Researcher: Which surface of the target does this nanobody cover? The target is a bacterial GYD domain-containing protein.

Target sequence: MKVVTIGSYSQAGLAALADATYEQRRAAMDELYSACGGKIIDYFFCDGDADFIAIAEVPSREVNKGMLNNALATGATVNLRSWYEIDLSAVTESQRKARDTFKPITE

Starting nanobody: EVQLVESGGGLVQPGGSLTLSCAASGFTILMDSMAWYRQAPGKKRELVAYISFFGGTKYMDSVKGRFTISRDNAKNSVYLQMNSLRAEDTAVYYCAKVRGSAKDLGEDGADYWGQGTLVTVSS

Computed backbone of the complex, before any changes:
Amino acid sequence: MKVVTIGSYSQAGLAALADATYEQRRAAMDELYSACGGKIIDYFFCDGDADFIAIAEVPSREVNKGMLNNALATGATVNLRSWYEIDLSAVTESQRKARDTFKPITE
Amino acid sequence: EVQLVESGGGLVQPGGSLTLSCAASGFTILMDSMAWYRQAPGKKRELVAYISFFGGTKYMDSVKGRFTISRDNAKNSVYLQMNSLRAEDTAVYYCAKVRGSAKDLGEDGADYWGQGTLVTVSS
């Protein structure tokens, strides 16, 4: 399933980042996702309220959550948030069912 | 100044145990993958154990089940617990900062090396 994760480095993580290249960080992140049965689609650093964005495939929400918990536990990263791919057709089917069930009685 | 300082080597009998330590200074290991290598006399330096920045580990086949690599980021240190030691484990053991990932674990795959600590296993 596709997932987008955004995150930031802690103060200690930023200090550790000082000598890194993109290639080194990408290789390390590729290893992390691959070890968990996933795959990075894209990974880039950004300016703003978040420091990096990872677009990936993961086997499950639980695998991704375990990876995020482990990353947070290292102390290098903070504020990790994920958005998972959702089936729009299934969502709108449920939306239509709710709309039609909730209609006023007007015959 | 970047330094990796190994300690804990010594003389031990076959079947014995030893814990090696590697203290890093001049940088934090927090986001680095680390490894232990060893070099016996007249042989090439070889990978013993690898630990990624996220905690994943790999071991050479001959040490699996006997050796355990670990890291303590708060102490800026890496450890190698060696159990059930054999004569063929005799070598100088080196701590290394790996350049990127497990794909960089060849003979020249490290950014920094320690000075080494000697482990001798003999009766």

Modeller: It covers a mostly helical surface that mixes nonpolar residues, including A16, L17, A28 and L32, with polar Q24, R25 and E31. Target Y9 joins from a strand and A76 from a loop. Numbering runs sequentially along each chain, without an antibody scheme. All structures and binding effects here are predictions, and experiments might show otherwise.

Researcher: The starting design is the incumbent, then. Does the L30Q variant show enhanced affinity over it?

Modeller: No, predicted affinity is greatly diminished. Binder L30, in CDR1, rests against target A12 and A76, and with glutamine there the nanobody cannot be placed reliably. Alanine side chains offer an amide no hydrogen-bond partner, so the likely cost is the loss of a nonpolar fit.

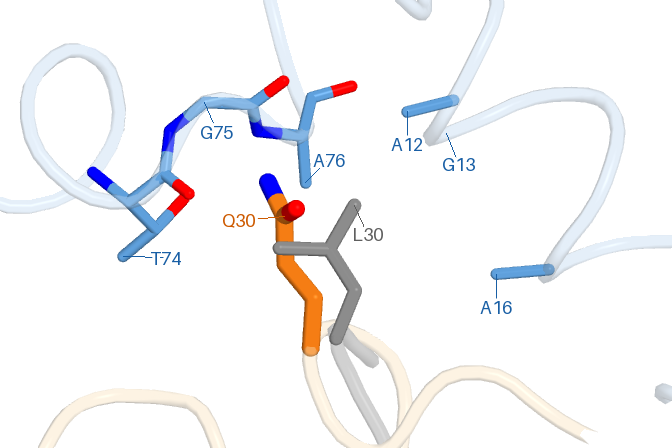
L30Q is laid onto the incumbent's pose near target A12 and A76, with the old side chain gray, the new one orange and target residues blue. Here and below, any dashes link polar atoms that lie close in one sampled model; the description keeps to bonds found in a majority of the models.

Researcher: Characterise the effect of M31Y with R99Q on binding.

Modeller: Unfavourable: modelled binding suffers badly. Binder M31, in CDR1, nestles among target Y9, A16, L17, R25 and A76 and has a backbone hydrogen bond with R25. Binder R99, in CDR3, has one with target Q24. The variant has no dependable pose. A rigid ring may fit poorly where flexible methionine sits, but either change could be responsible.

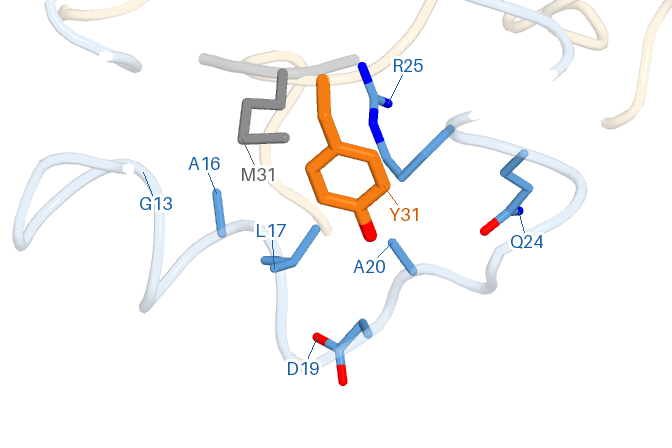
M31Y is shown with target A16, L17, Q24 and R25.

Researcher: Should I prioritize L30H with R99N when choosing binders to make?

Modeller: No, deprioritize it; predicted binding falls steeply. A polar ring replaces the leucine beside target A12 and A76, while a short amide replaces the arginine near target Q24. The resulting placement is too uncertain to show which contacts survive, and the two effects cannot be separated.

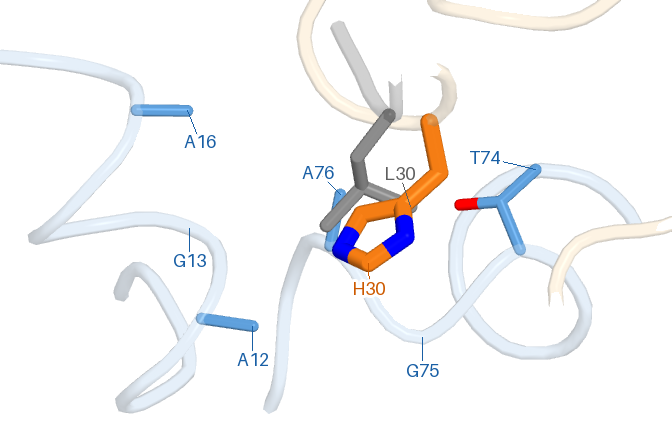
L30H is shown with target A12, A16 and A76.

Researcher: Is the variant with M31D and D111H a better binder than the incumbent?

Modeller: No, it is predicted to be far poorer, with no clear binding position. Binder D111, in CDR3, only grazes target Q24, whereas M31 is well surrounded. Burying a carboxylate beside target A16 and L17 would cost it its water, a plausible explanation, although D111H may contribute.

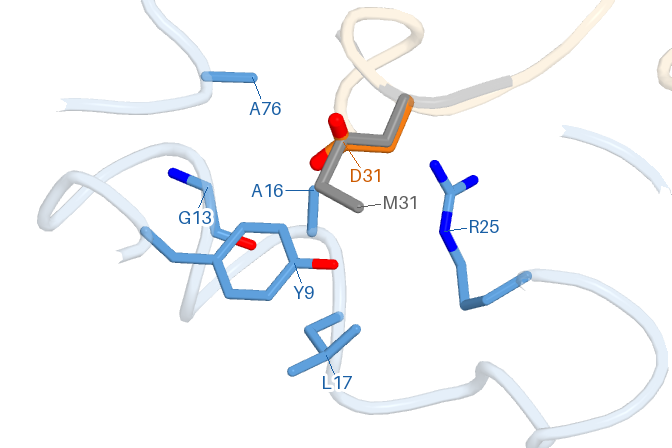
M31D is laid onto the incumbent's pose among target Y9, A16, L17 and R25.

Researcher: Does F54I enhance affinity?

Modeller: No, computed affinity is sharply diminished. Binder F54, in CDR2, lies against target E31, L32 and A35 and has a backbone hydrogen bond with N70. Isoleucine yields no trustworthy pose. Since both residues are hydrophobic, the site seems to need the reach or flat shape of the ring.

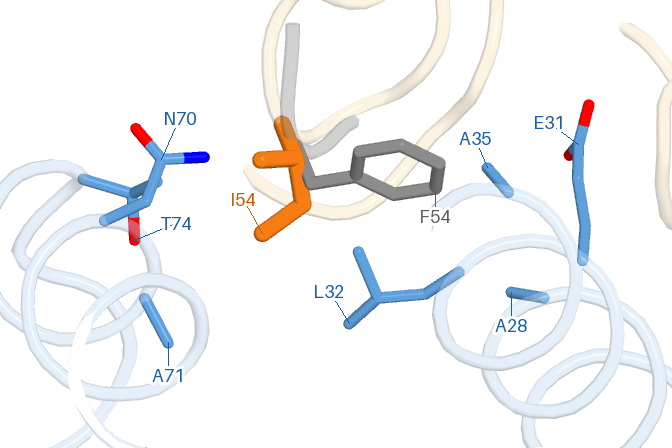
F54I is shown with target E31, L32, A35 and N70.

Researcher: What is the effect of M31Y paired with R99T?

Modeller: Strongly unfavourable for predicted binding. The methionine's contacts around target L17 and the arginine's bond with target Q24 give way to an unresolved interface. Both variants containing M31Y fare badly, which casts suspicion on tyrosine, but both also remove R99.

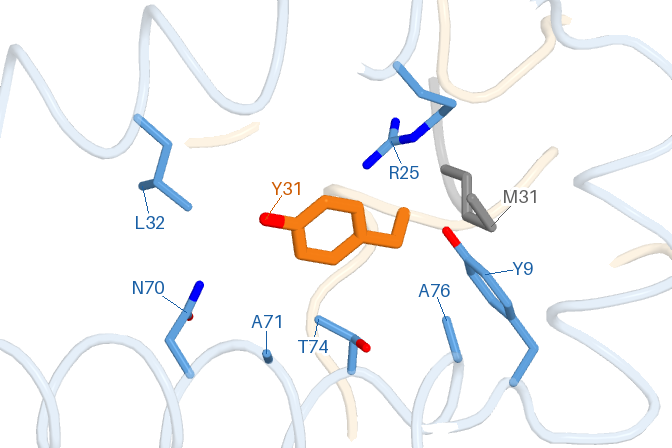
M31Y is shown with target Y9, R25, T74 and A76.

Researcher: Should I prioritize F53Y with A102I?

Modeller: There is no particular reason to; expected binding is about unchanged. In CDR2, Y53 keeps the phenylalanine's contact with target A28 and also touches and hydrogen-bonds to R25. In CDR3, I102 keeps the backbone hydrogen bond with target E31 and adds packing there. Binder F54 trades target E31 for A71. The added contacts bring no evident gain, so the starting design remains the incumbent.

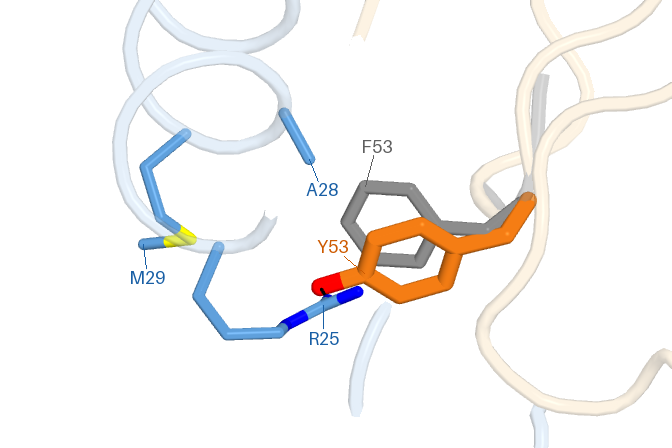
F53Y is shown with target R25, A28 and M29.

Researcher: Is the M31L version a better binder?

Modeller: Yes, it is predicted to be better, and it becomes the incumbent. Leucine retains the contacts with target Y9, A16, L17 and R25, including the backbone hydrogen bond, and gives up A76. Those contacts alone do not explain the gain. Perhaps leucine, being less flexible, loses less freedom on settling into this largely nonpolar site.

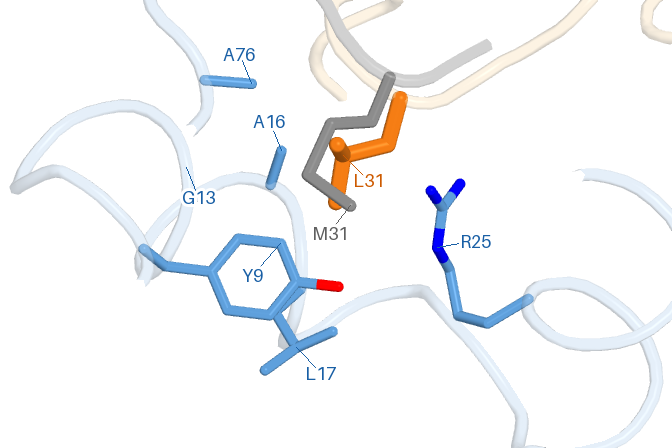
M31L is shown with target Y9, A16, L17, R25 and A76.

Researcher: Does adding Y50L and F53V enhance affinity over this incumbent?

Modeller: No, predicted affinity is diminished. Binder Y50, in CDR2, touches target E31 and hydrogen-bonds to it, while leucine makes no lasting contact. Binder F53 sits against target A28, while the smaller valine only brushes A28 and T74. Elsewhere, binder F54 gains target A28 and binder N73 bonds to the backbone of target T74, but binder D111 loses a hydrogen bond to target Q24. Both replacements may simply be too short.

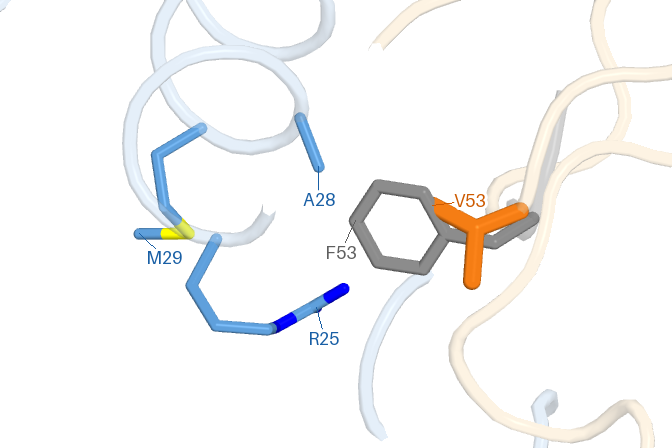
F53V is shown with target R25, A28 and M29.

Researcher: Characterise the effect of L31V with S33K.

Modeller: Unfavourable: computed binding suffers heavily, and no convincing pose emerges. Valine is shorter than leucine and may underfill the space among target Y9, A16 and L17. Binder S33, also in CDR1, only skims target E31. Lysine could in principle pair with that acid, but might also crowd the interface. Neither change is isolated here.

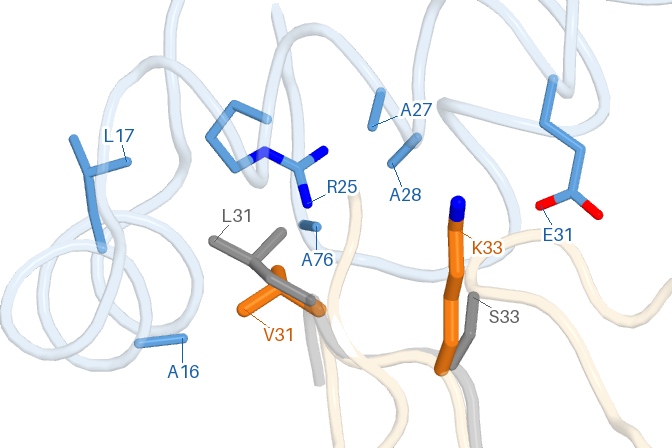
L31V and S33K are laid onto the incumbent's pose near target A16, L17, R25 and E31.

Researcher: Does T28M deserve priority?

Modeller: Not particularly; predicted binding stays about the same. Binder T28, in CDR1, hardly reaches target A16, whereas methionine lies across A15 and A16. That contact may be too peripheral to matter, and the change is not carried forward.

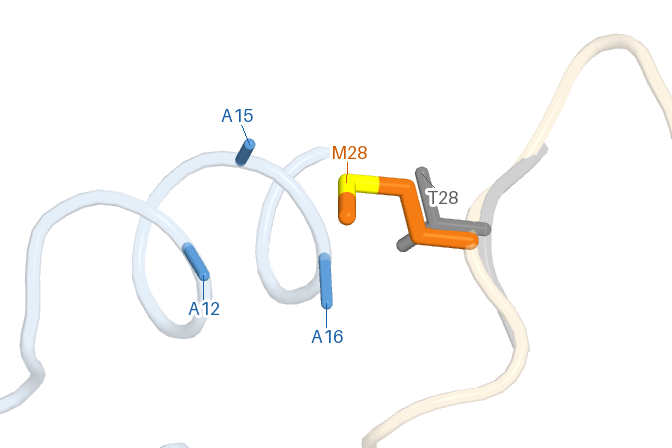
T28M is shown with target A12, A15 and A16.

Researcher: Is the L30T variant better than the incumbent?

Modeller: No, it is modelled as a much poorer binder. In the incumbent, L30 spans target A12, A16 and A76, and with threonine the placement becomes unreliable. Glutamine, histidine and threonine differ in shape but are all more polar than leucine, which suggests that this alanine patch prefers a sizeable hydrophobic partner.

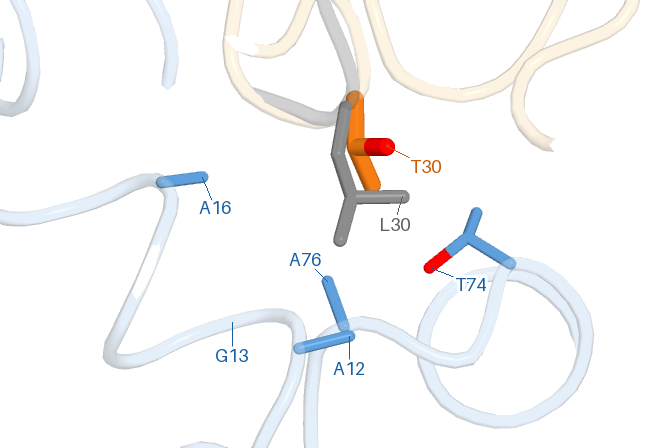
L30T is laid onto the incumbent's pose beside target A12, A16 and A76.

Researcher: Does S52H with S101Y show enhanced affinity?

Modeller: No, expected affinity is greatly diminished. Binder S52, in CDR2, lightly touches target E31, and binder S101, in CDR3, fits against target A27 and E31. The variant cannot be positioned with confidence. Replacing small serines with rings may crowd this helix, though either change alone might account for the result.

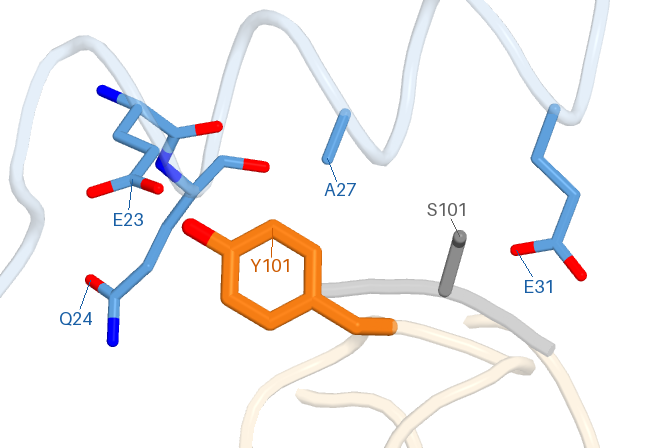
S101Y is shown with target E23, Q24, A27 and E31.

Researcher: How would you characterise Y50N?

Modeller: Unfavourable: predicted binding suffers. Asparagine loses the tyrosine's packing and hydrogen bond with target E31 and finds no stable substitute. The bonds from binder A102 to target E31 and binder D111 to target Q24 also go, although binder L30 gains target G75. Polarity alone seems insufficient at position 50, where tyrosine has the length to deliver its hydroxyl to the acid.

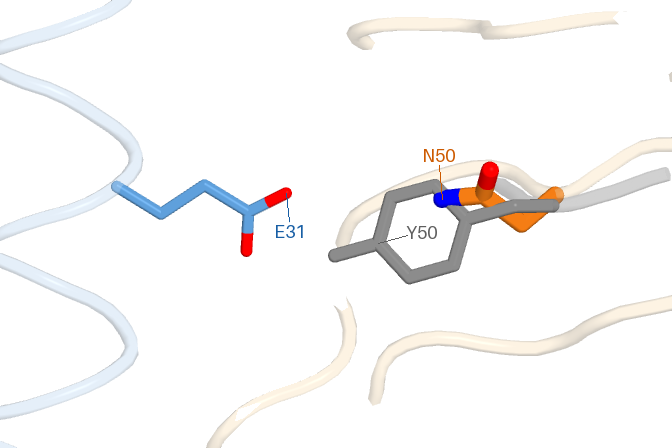
Y50N is shown with target E31.

Researcher: Should I prioritize L31K?

Modeller: No, deprioritize it; modelled binding falls a long way. Leucine's fit among target Y9, A16, L17 and R25 is replaced by no credible arrangement. Lysine would bring a positive charge into mostly nonpolar surroundings and close to an arginine, both probably costly.

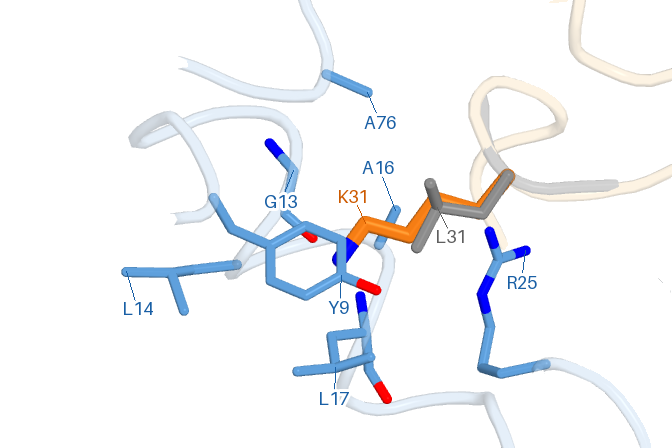
L31K is laid onto the incumbent's pose among target Y9, A16, L17 and R25.

Researcher: Is the F53Q version a better binder?

Modeller: Yes, it is the better binder in the predictions, so F53Q joins M31L in the incumbent. Glutamine exchanges the ring's contact with target A28 for a hydrogen bond to target R25, and binder F54 takes over at A28. An amide oxygen suits arginine's donor groups. Tyrosine also bonds to R25, without a gain when paired with A102I, so the benefit may partly come from making room for F54.

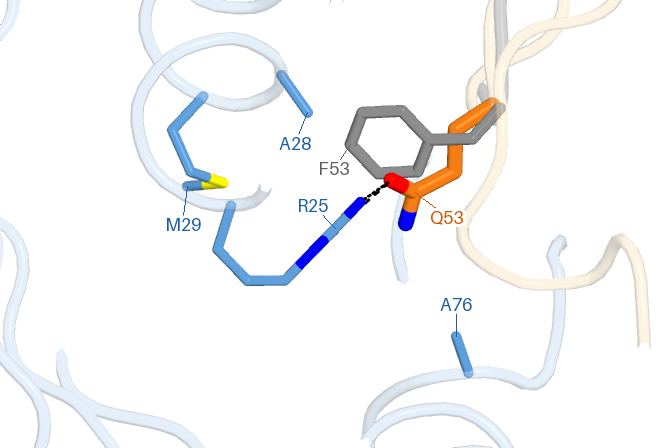
F53Q is shown with target R25, A28 and M29.

Researcher: Does L31W enhance affinity over that incumbent?

Modeller: No, predicted affinity is severely diminished, and the pose is uncertain. Tryptophan is hydrophobic but probably too bulky for the space leucine occupies among target Y9, A16, L17 and R25. Together with the other variants at binder position 31, this suggests a site selective for size and shape as well as nonpolar character.

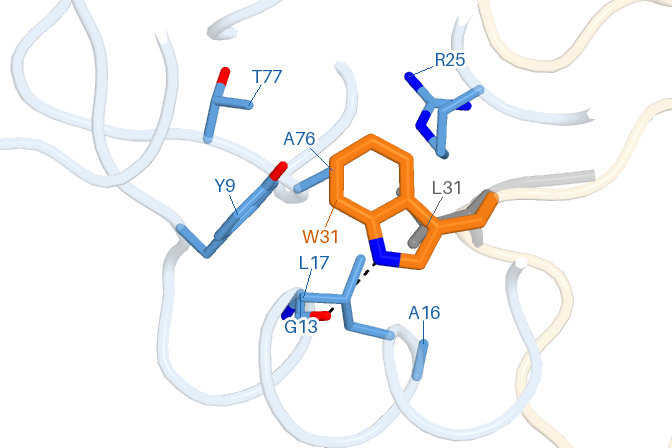
L31W is shown with target Y9, A16, L17 and R25.

Researcher: Characterise the effect of G100L with A102F.

Modeller: Favourable: computed binding improves, and both CDR3 changes are kept. Binder G100 scarcely meets target A27, whereas leucine lies along E23, Q24 and A27, presumably using the nonpolar parts of those side chains. Binder F102 retains the backbone hydrogen bond with target E31, and binder L31 gains one with target Q24. The new packing is at position 100, but neither change appears alone, so the credit belongs to the pair.

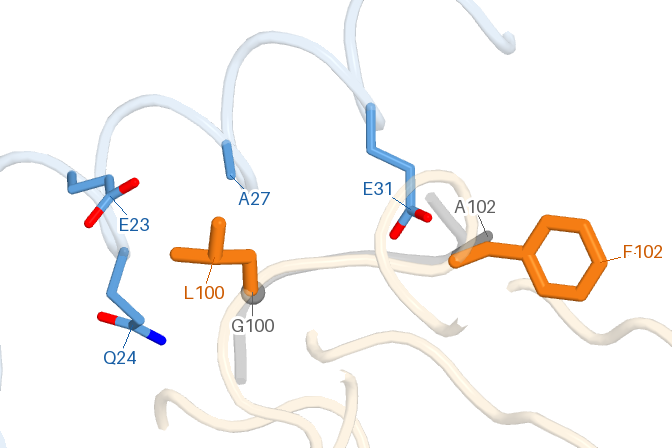
G100L and A102F are shown with target E23, Q24, A27 and E31.

Researcher: Which variant ranks highest overall?

Modeller: The one carrying M31L, F53Q, G100L and A102F. It is predicted to bind far better than the starting design, with a confidently modelled interface.

Its sequence: EVQLVESGGGLVQPGGSLTLSCAASGFTILLDSMAWYRQAPGKKRELVAYISQFGGTKYMDSVKGRFTISRDNAKNSVYLQMNSLRAEDTAVYYCAKVRLSFKDLGEDGADYWGQGTLVTVSS

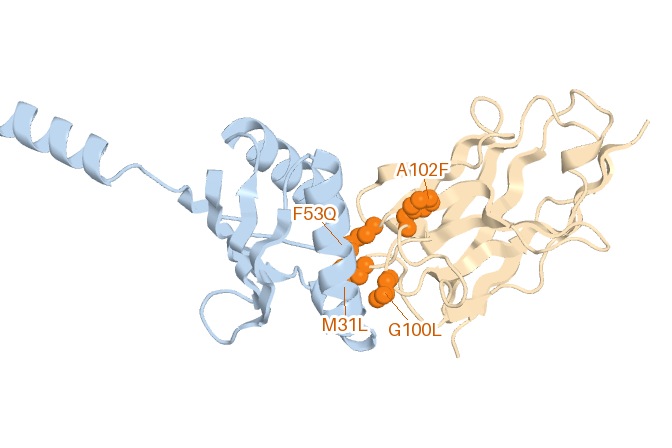
The whole final complex is shown with the target pale blue, the binder pale orange and the side chains that differ from the start as orange spheres.

Researcher: What does this target want from a binder?

Modeller: The predictions favour hydrophobic anchors of the right shape: binder L30 against target A12 and A76, binder L31 among target Y9, A16, L17 and R25, and the ring of binder F54 over target A28, L32 and A71. Around these, they favour polar groups that reach the target's charges, with binder Y50 bonding to E31, Q53 to R25, and R99 forming a salt bridge with E23. In CDR3 they favour L100 and F102 together, flanking a small S101 that lies against target A27 and E31.

They argue against polar residues at binder position 30, charge or great bulk at 31, and shorter replacements for the rings at 50 and 54. Enlarging both serines at 52 and 101 is also disfavoured. Extra contacts, such as those of methionine at binder position 28, do not by themselves raise predicted affinity.